# Minibinder variants against a CGNR zinc finger domain-containing protein

The target is a CGNR zinc finger domain-containing protein.

Target sequence: MSVTEDRLLAVLNSAPVVAGAIVETLDDPKLVAVRDELHSVIRGEAEAGILARHLEGVHQTPVFTPEGLGWEVRAPAAAKEAAEIVLEWARVTRELPGRLRPCANPDCNKFLIDHSKPNTARWCSMSDCGNRMKARRHYARRVIGHVSDEAAKRSV

Starting binder: HMSSEEILREILRLLRRLARKHPNDYLLRRAYRNIRRFYRYYRRNRNRGGSREHRWGAEQLLKQLERFYEFFPPEARPELDEIMRLYREFIRQN

Backbone model:
Amino acid sequence: MSVTEDRLLAVLNSAPVVAGAIVETLDDPKLVAVRDELHSVIRGEAEAGILARHLEGVHQTPVFTPEGLGWEVRAPAAAKEAAEIVLEWARVTRELPGRLRPCANPDCNKFLIDHSKPNTARWCSMSDCGNRMKARRHYARRVIGHVSDEAAKRSV
Amino acid sequence: HMSSEEILREILRLLRRLARKHPNDYLLRRAYRNIRRFYRYYRRNRNRGGSREHRWGAEQLLKQLERFYEFFPPEARPELDEIMRLYREFIRQN
């Protein structure tokens, strides 16, 4: 069984910030730990070596699938998902260098993998942070300079 | 009688101390980071009014302590219980 890029992102983004509070969506303390260690590593706040403990007792065995040669992760059951998340992060880092990054919103605790040619995406999503940053600029202009327009607009 | 801000500062102080007493306990370090982030947000926004927003945020942090309670070191639980009581008081005030 392998972990996909989408599963890696789901784990990385499993603790969003809402109103200054971390919202924890994971139930497994091992996944909580590996996610937060990955956060520190991706942000350059910790060395990747801190992840090594999640790979103790983990092996990969070659296996042929209909798509060709693959690798099966073998690990103690309690450690397997955390190990697979670290392995997928390592794969993404190797195969998609420079594409995994934190959201540019300083109040956000989410990450993105940018598959576009320019590789310049700044936000975890437009719906979560891109539009939020646009709304902040619009709200600031309205409060400072355009009091007469408040009846025609709504804010959130 | 502590103000809402004084309650958060006390939670922050107690969690910092508790995490330092148990430096290898990841969940205590996490709890400290989470209250630190929340307190910084609260201070930046304390003049906006938003008691319901601040209440909701504190409820999320309290729920995490409740969810992982069995995984904290048993010797940390008396202090953790006091921290949870302080969260409930903050929630009551907001």
């Amino acid at each position: 069984m392998s972990v996909t890029e989408d599963r890696l992102l789901a784990v990385l983004n499993s603790a969003p910030v809402v109103a200054g509070a971390i919202v924890e969506t994971l139930d497994d303390p091992k996944l909580v730990a590996v996610r937060d260690e990955l956060h520190s590593v991706i942000r350059g706040e910790a060395e990747a070596g801190i992840l090594a403990r999640h790979l103790e007792g983990v092996h990969q065995t070659p296996v042929f699938t209909p798509e060709g040669l693959g690798w099966e992760v073998r690990a103690p059951a309690a450690a397997k998902e955390a190990a697979e998340i670290v392995l997928e992060w390592a794969r993404v880092t190797r195969e998609l260098p420079g594409r995994l990054r934190p959201c540019a919103n300083p109040d956000c605790n989410k990450f993105l993998i940018d598959h576009s040619k320019p590789n310049t995406a700044r936000w975890c999503s437009m719906s979560d942070c891109g539009n939020r940053m646009k709304a902040r600029r619009h709200y600031a202009r309205r409060v400072i300079g355009h009091v007469s327009d408040e009846a025609a607009k709504r804010s959130v | 009688h502590m103000s809402s801000e004084e309650i958060l500062r006390e939670i922050l102080r107690l969690l910092r101390r508790l995490a330092r007493k148990h430096p290898n306990d990841y969940l205590l370090r996490r709890a400290y980071r989470n209250i630190r982030r929340f307190y910084r947000y609260y201070r930046r926004n304390r003049n906006r009014g938003g008691s319901r927003e601040h209440r909701w945020g504190a409820e999320q942090l309290l729920k995490q302590l409740e969810r992982f309670y069995e995984f904290f070191p048993p010797e940390a639980r008396p202090e953790l219980d006091e921290i949870m009581r302080l969260y409930r008081e903050f929630i009551r005030q907001n």

Every structure and binding outcome here comes from computational prediction, not measurement.

## The hydrophobic contacts and their surroundings

W56->F changes a residue in binder helix 3 that rests against target V18 and V23. Modelled with the target, this variant is seemingly a stronger binder, and it becomes the template. F56 keeps both contacts, and binder Q60 now also reaches V23. The smaller ring may fit the two valines more comfortably.

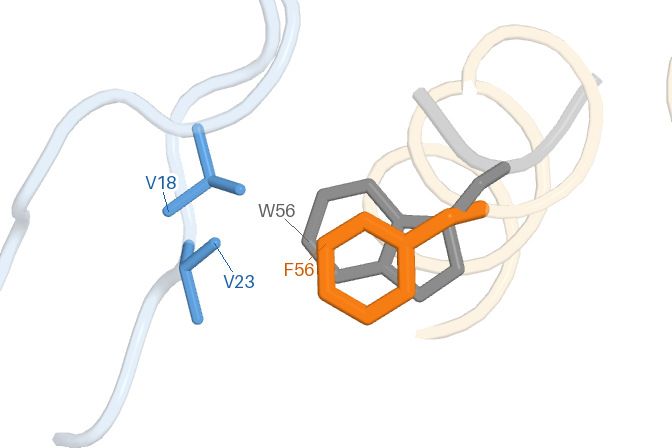
W56->F beside target V18 and V23, with the old side chain gray, the new one orange and target residues blue. Here and below, any dashes link polar atoms that lie close in one sampled model; a bond that most other predictions lack is treated as absent in the text.

R33->N and L61->M come together. Binder R33, in helix 2, only grazes target D36, while L61, in helix 3, lies against target A21. The pair appears detrimental to predicted binding, so the template stays. Neither new residue holds a contact. Losing the leucine's packing could be the cause, but the two effects cannot be separated.

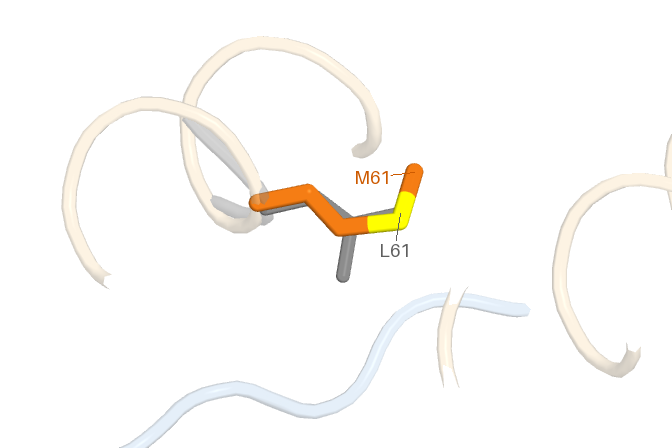
L61->M, with the old binder overlaid on the new pose and no target residue near enough to draw.

Y87->L alters a helix 4 residue with no lasting target contact. Predicted binding is weaker, and the replacement is dropped. L87 makes no contact either, yet binder F38 and L61 both lose target A21. Perhaps the tyrosine helps hold the binder's helices in place.

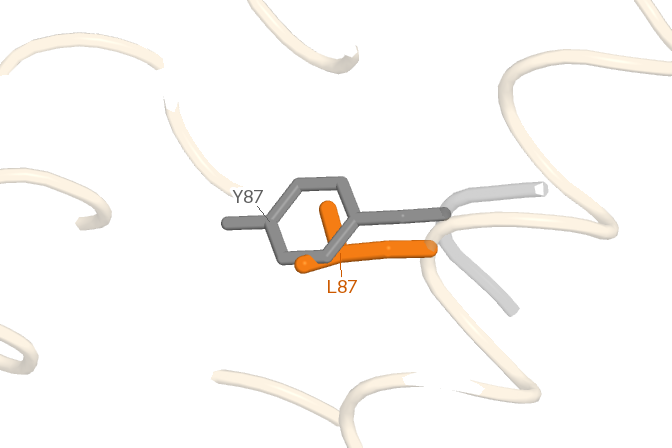
Y87->L, with no target residue close enough to show.

## Helix 2 and the target's D36 helix

L27->R puts a charge at a helix 2 position that also has no regular contact. The prediction is unfavorable, and the template is unchanged. R27 finds no partner, and the pose moves. Binder Y26 meets target S40 and I50, while binder R30 loses target V32 and its salt bridge to E24. The leucine may have a structural role that arginine fills poorly.

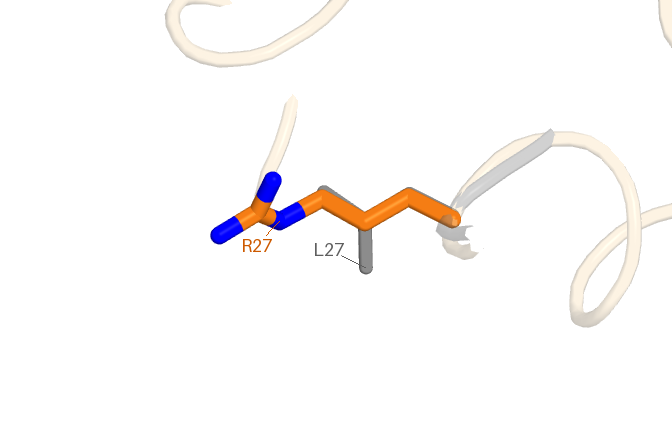
L27->R, with the old binder superimposed on the new pose and no target residue in drawing range.

Y26->G removes a helix 2 side chain that touches target A33 and D36 and hydrogen bonds to D36. The modelled variant is seemingly a much weaker binder and is set aside. No reliable pose emerges, so there are no new contacts to read. This template probably depends on the tyrosine as an anchor.

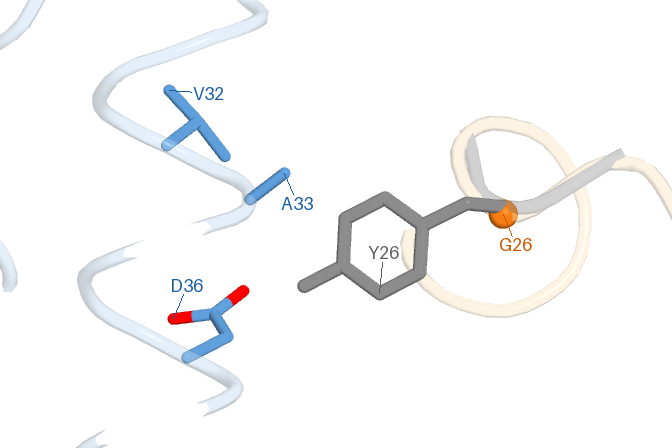
Y26->G, with the variant placed on the earlier pose beside target V32, A33 and D36.

## Polar contacts on both sides of the interface

Q60->K and R67->G both fall in helix 3. Binder Q60 touches target V23, while R67 hydrogen bonds to the backbone of target E24 and L26 and pairs with D27. The combination appears strongly detrimental in the prediction and is not kept. K60 touches target A21 instead, G67 touches nothing, and the pose shifts much as it does with L27->R. Losing the arginine's three polar links is a plausible cause, though the lysine may contribute.

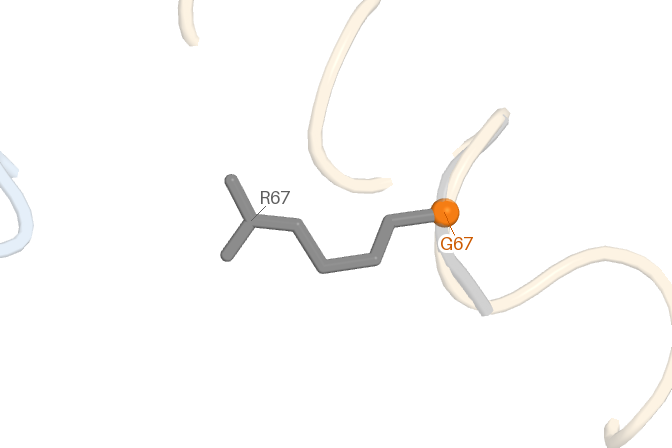
R67->G, with the old binder laid over the new pose and no target residue nearby to draw.

F38->H and Q64->L are also paired. Binder F38, in helix 2, contacts target G20 and A21 and shares a backbone hydrogen bond with G20. Q64, in helix 3, bonds to the backbone of target I22 and lies against E24. Predicted binding is much weaker, so both are discarded. H38 keeps G20 but loses A21, L64 makes no lasting contact, and the pose shifts. Leucine's side chain cannot hydrogen bond, which may explain part of the loss.

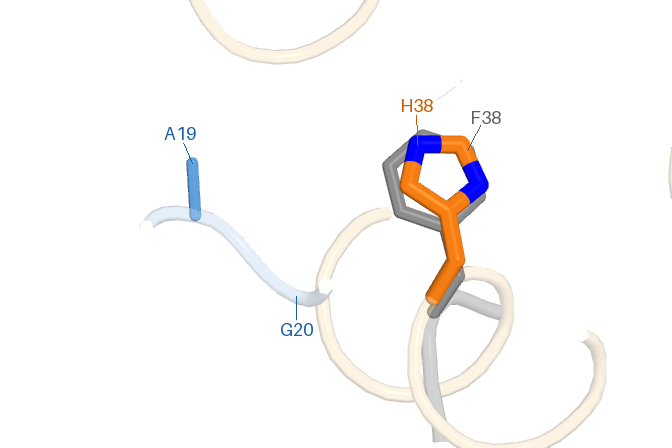
F38->H near target A19 and G20, with the old binder overlaid on the new pose.

Y26->W enlarges the binder ring that sits on target A33 and D36. The computed effect is strongly unfavorable, and the template stands. W26 touches target D36, E37, S40, A46 and I50, but no longer hydrogen bonds to D36. The binder shifts, with R30 losing target E24 and V32, and N34 losing target I22. The wider contact apparently fails to repay those losses.

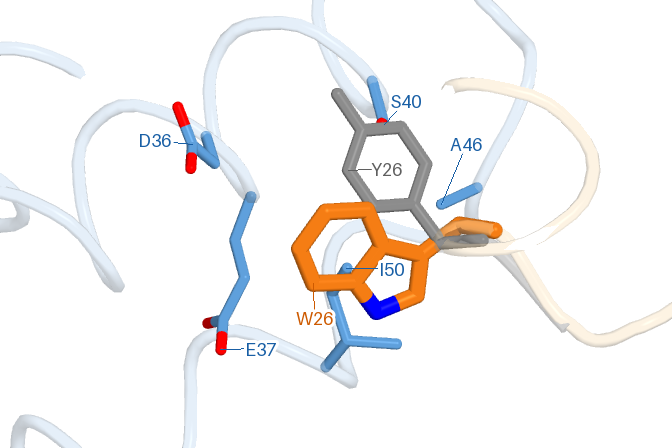
Y26->W with target D36, E37, S40, A46 and I50, the old binder superimposed on the new pose.

Q64->N shortens by one carbon the binder side chain that bonds to target I22 and lies along E24. In the model this variant is seemingly a far weaker binder, and it is dropped. N64 keeps the hydrogen bond but loses E24, and binder F38 lets go of target A21. Reach seems to matter here along with the amide group.

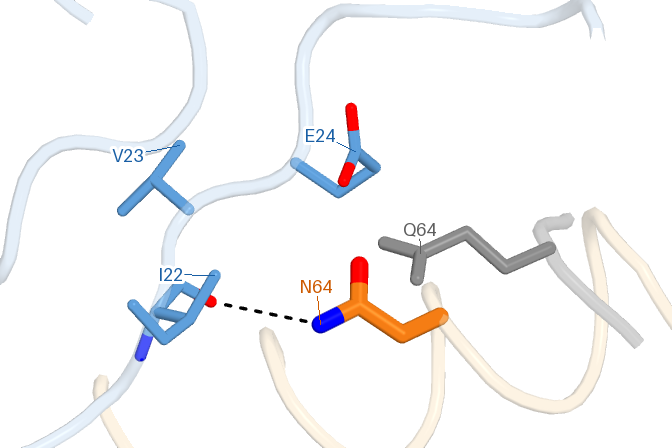
Q64->N beside target I22, V23 and E24.

## The target's V17 to V23 loop and the D36 contact

F56->Q makes polar the binder residue covering target V18 and V23. It appears detrimental to modelled binding, so F56 stays. Q56 holds neither valine. Binder R37 also loses target V17, E53 loses target A19, and F38 loses its backbone bond to target G20. The ring probably helps seat this whole stretch of loop.

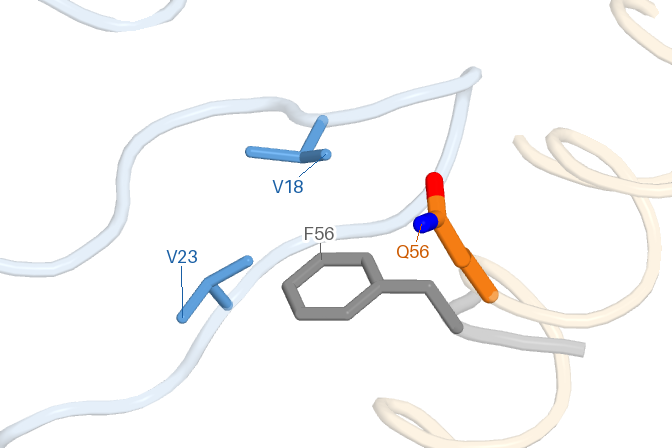
F56->Q next to target V18 and V23.

Y26->F removes only the hydroxyl from the binder residue that touches target A33 and bonds to D36. Binding is predicted to be much weaker, and the tyrosine is retained. F26 has no stable contact, while binder F38 loses target A21 and F68 loses target D27. Together with the glycine and tryptophan results, this suggests that the template needs the hydroxyl's bond to D36.

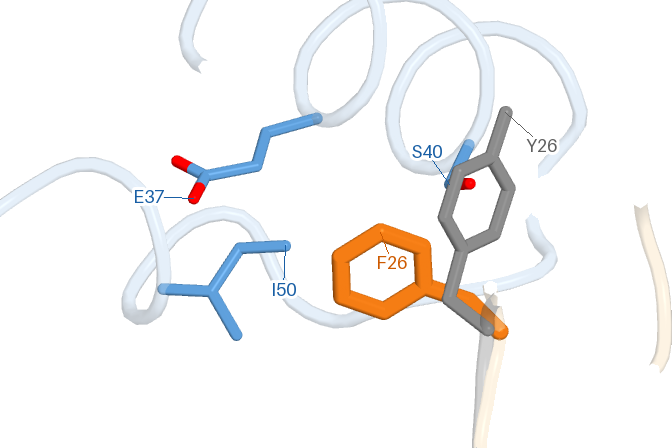
Y26->F with target E37, S40 and I50, the old binder overlaid on the new pose.

G57->E adds a charged side chain where binder helix 3 just brushes target A21. The prediction is strongly unfavorable, and G57 stays. The variant has no dependable pose. Glycine likely leaves room for the target loop, which a glutamate would crowd.

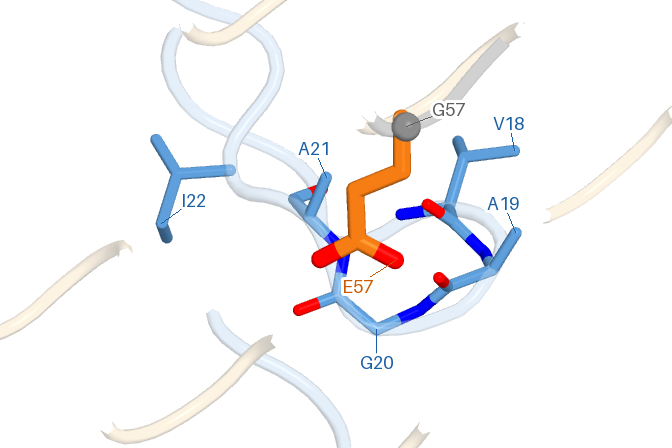
G57->E, with the variant placed on the earlier pose beside target V18, A19, G20, A21 and I22.

F56->N swaps the binder ring on target V18 and V23 for a short amide. The modelled variant is seemingly a much weaker binder and is not carried forward. Like glutamine, asparagine holds neither valine, which supports a preference for a nonpolar ring here.

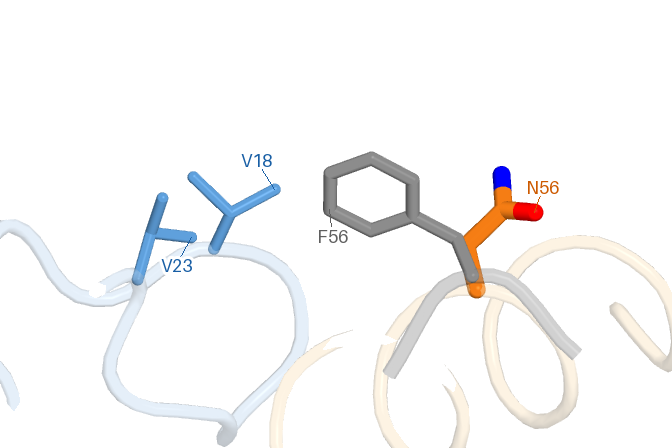
F56->N alongside target V18 and V23.

Q64->H puts a ring in place of the binder glutamine that meets target I22 and E24. It appears very detrimental to predicted binding, leaving the template as it is. H64 keeps neither contact, and the pose shifts, bringing binder R33 close to the like-charged target R43. Histidine can hydrogen bond, but presumably lacks glutamine's flexible reach.

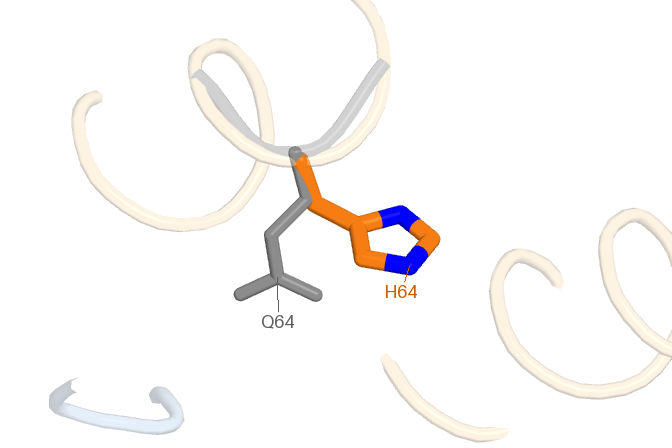
Q64->H, with the old binder laid over the new pose and no target residue close enough to draw.

E53->H changes a helix 3 residue that leans on target A19. Computed binding is much weaker, so E53 stays. H53 only skims A19, and binder F68 loses target D27. These small contact changes do not explain so large a drop.

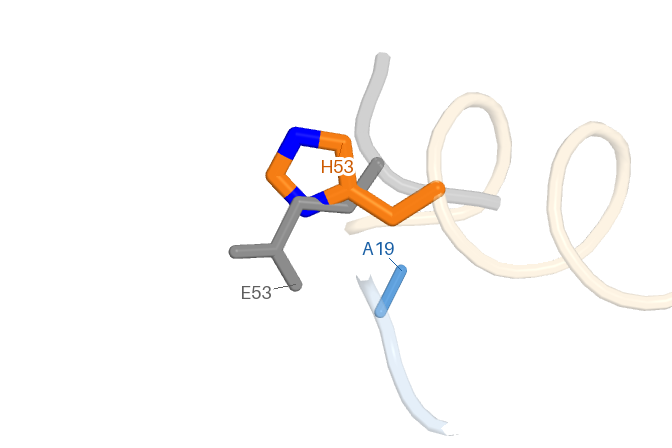
E53->H beside target A19.

## Helix 2 between the D36 helix and the P106 to N109 loop

Y26->G and R30->S change neighboring turns of helix 2. Binder Y26 touches target A33 and bonds to D36. R30 lies against target E24 and V32 and forms salt bridges with E24 and D36, but also sits near the like-charged R35. The prediction is favorable, and this variant becomes the template.

S30 now touches and hydrogen bonds to D36, while G26 only grazes target D36 and E37. In the shifted pose, binder N24 reaches target I50 and binder R33 lies against target R43. Some loop contacts go, including binder Q64's bond to target I22. Since Y26->G alone fares so poorly, R30->S makes the difference in this background. Serine may take over the tyrosine's hydroxyl role while relieving repulsion from R35, although it is never tested alone.

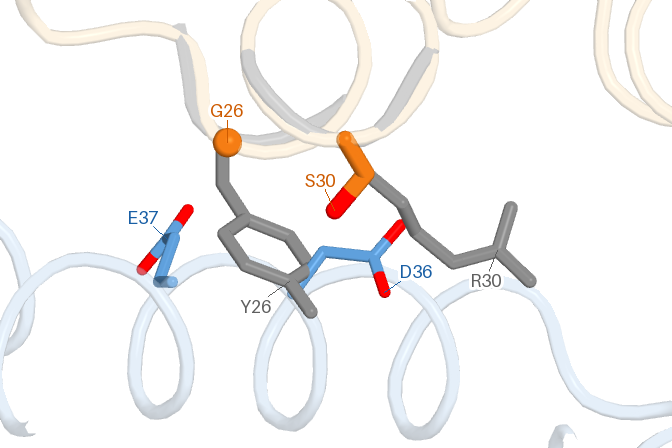
Y26->G and R30->S near target D36 and E37, with the old binder overlaid on the new pose.

S30->L and R33->Q follow on this template. Binder S30 bonds to target D36, while R33 bonds to target S40, pairs with E45 and lies against R43. The modelled variant is seemingly a far weaker binder, and neither replacement is kept. L30 only brushes target E24, V32, R35 and D36, and Q33 hardly reaches D36. The pose moves, costing binder N24 its contact with target I50, and binder R37 its packing on target D107 and N109. Losing either polar anchor could be responsible.

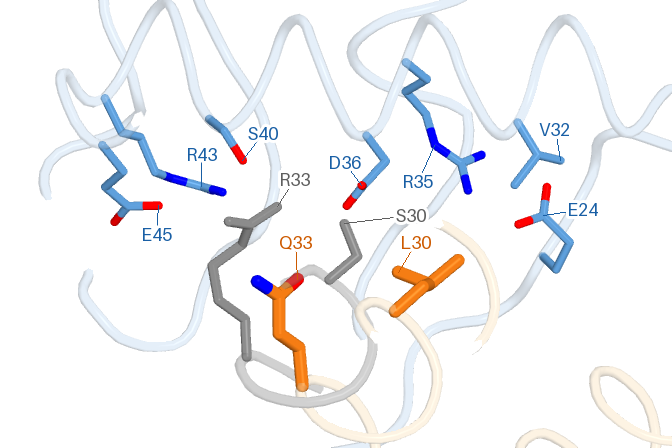
S30->L and R33->Q among target E24, V32, R35, D36, S40, R43 and E45.

N34->A and R37->I make helix 2 less polar. Binder N34 touches target I22. R37 contacts target V17, D107 and N109, hydrogen bonds to N109 and sits near the positive R43. The pair appears beneficial to predicted binding and is carried forward.

A34 keeps I22, and I37 keeps V17 and D107. Binder R33 gives up target E45 and bonds to N109 and the C108 backbone, while binder F38 and F56 lose their packing on target G20 and V18, respectively. Nonpolar side chains may suit V17 and I22, and less charge near R43 may help, but neither replacement can be credited alone.

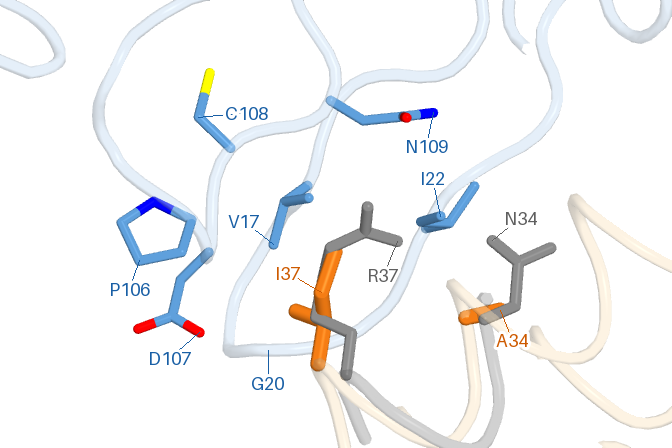
N34->A and R37->I with target V17, G20, I22, P106, D107, C108 and N109.

## The whole interface

The best design overall combines Y26->G, R30->S, N34->A, R37->I and W56->F. It is predicted to bind far better than the starting binder, with a confidently modelled interface.

Final binder: HMSSEEILREILRLLRRLARKHPNDGLLRSAYRAIRIFYRYYRRNRNRGGSREHRFGAEQLLKQLERFYEFFPPEARPELDEIMRLYREFIRQN

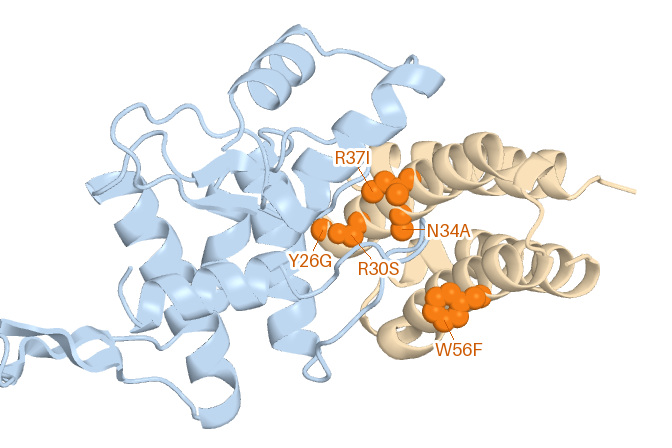
The final complex, with the target pale blue, the binder pale orange and side chains that differ from the start as orange spheres.

The predictions favor a hydroxyl aimed at target D36, supplied by binder Y26 in the early pose or by S30 alongside G26 in the later one. They also favor nonpolar residues along the target's V17 to V23 loop, with binder A34 on I22, I37 on V17 and Y41 on A19 and G20. Binder F38 adds a backbone bond to G20. Phenylalanine is the preferred residue tried at binder position 56, although its valine contacts do not persist in the final model.

Long polar side chains suit the surrounding sites. Binder Q64 bonds to target E24, R67 to target L26 and D27, and R33 to target C108 and N109. Binder R29 pairs with target E45, and R40 and R44 with target D107. Nearby, binder rings F68 and F71 cover target P29.

On the binder, the predictions argue against polar amides at 56, glutamate in place of G57, histidine at 53, a shorter or more rigid residue at 64, and removing the hydroxyl near target D36 without supplying another. They also favor keeping L27 and Y87, even though neither holds a contact with the target.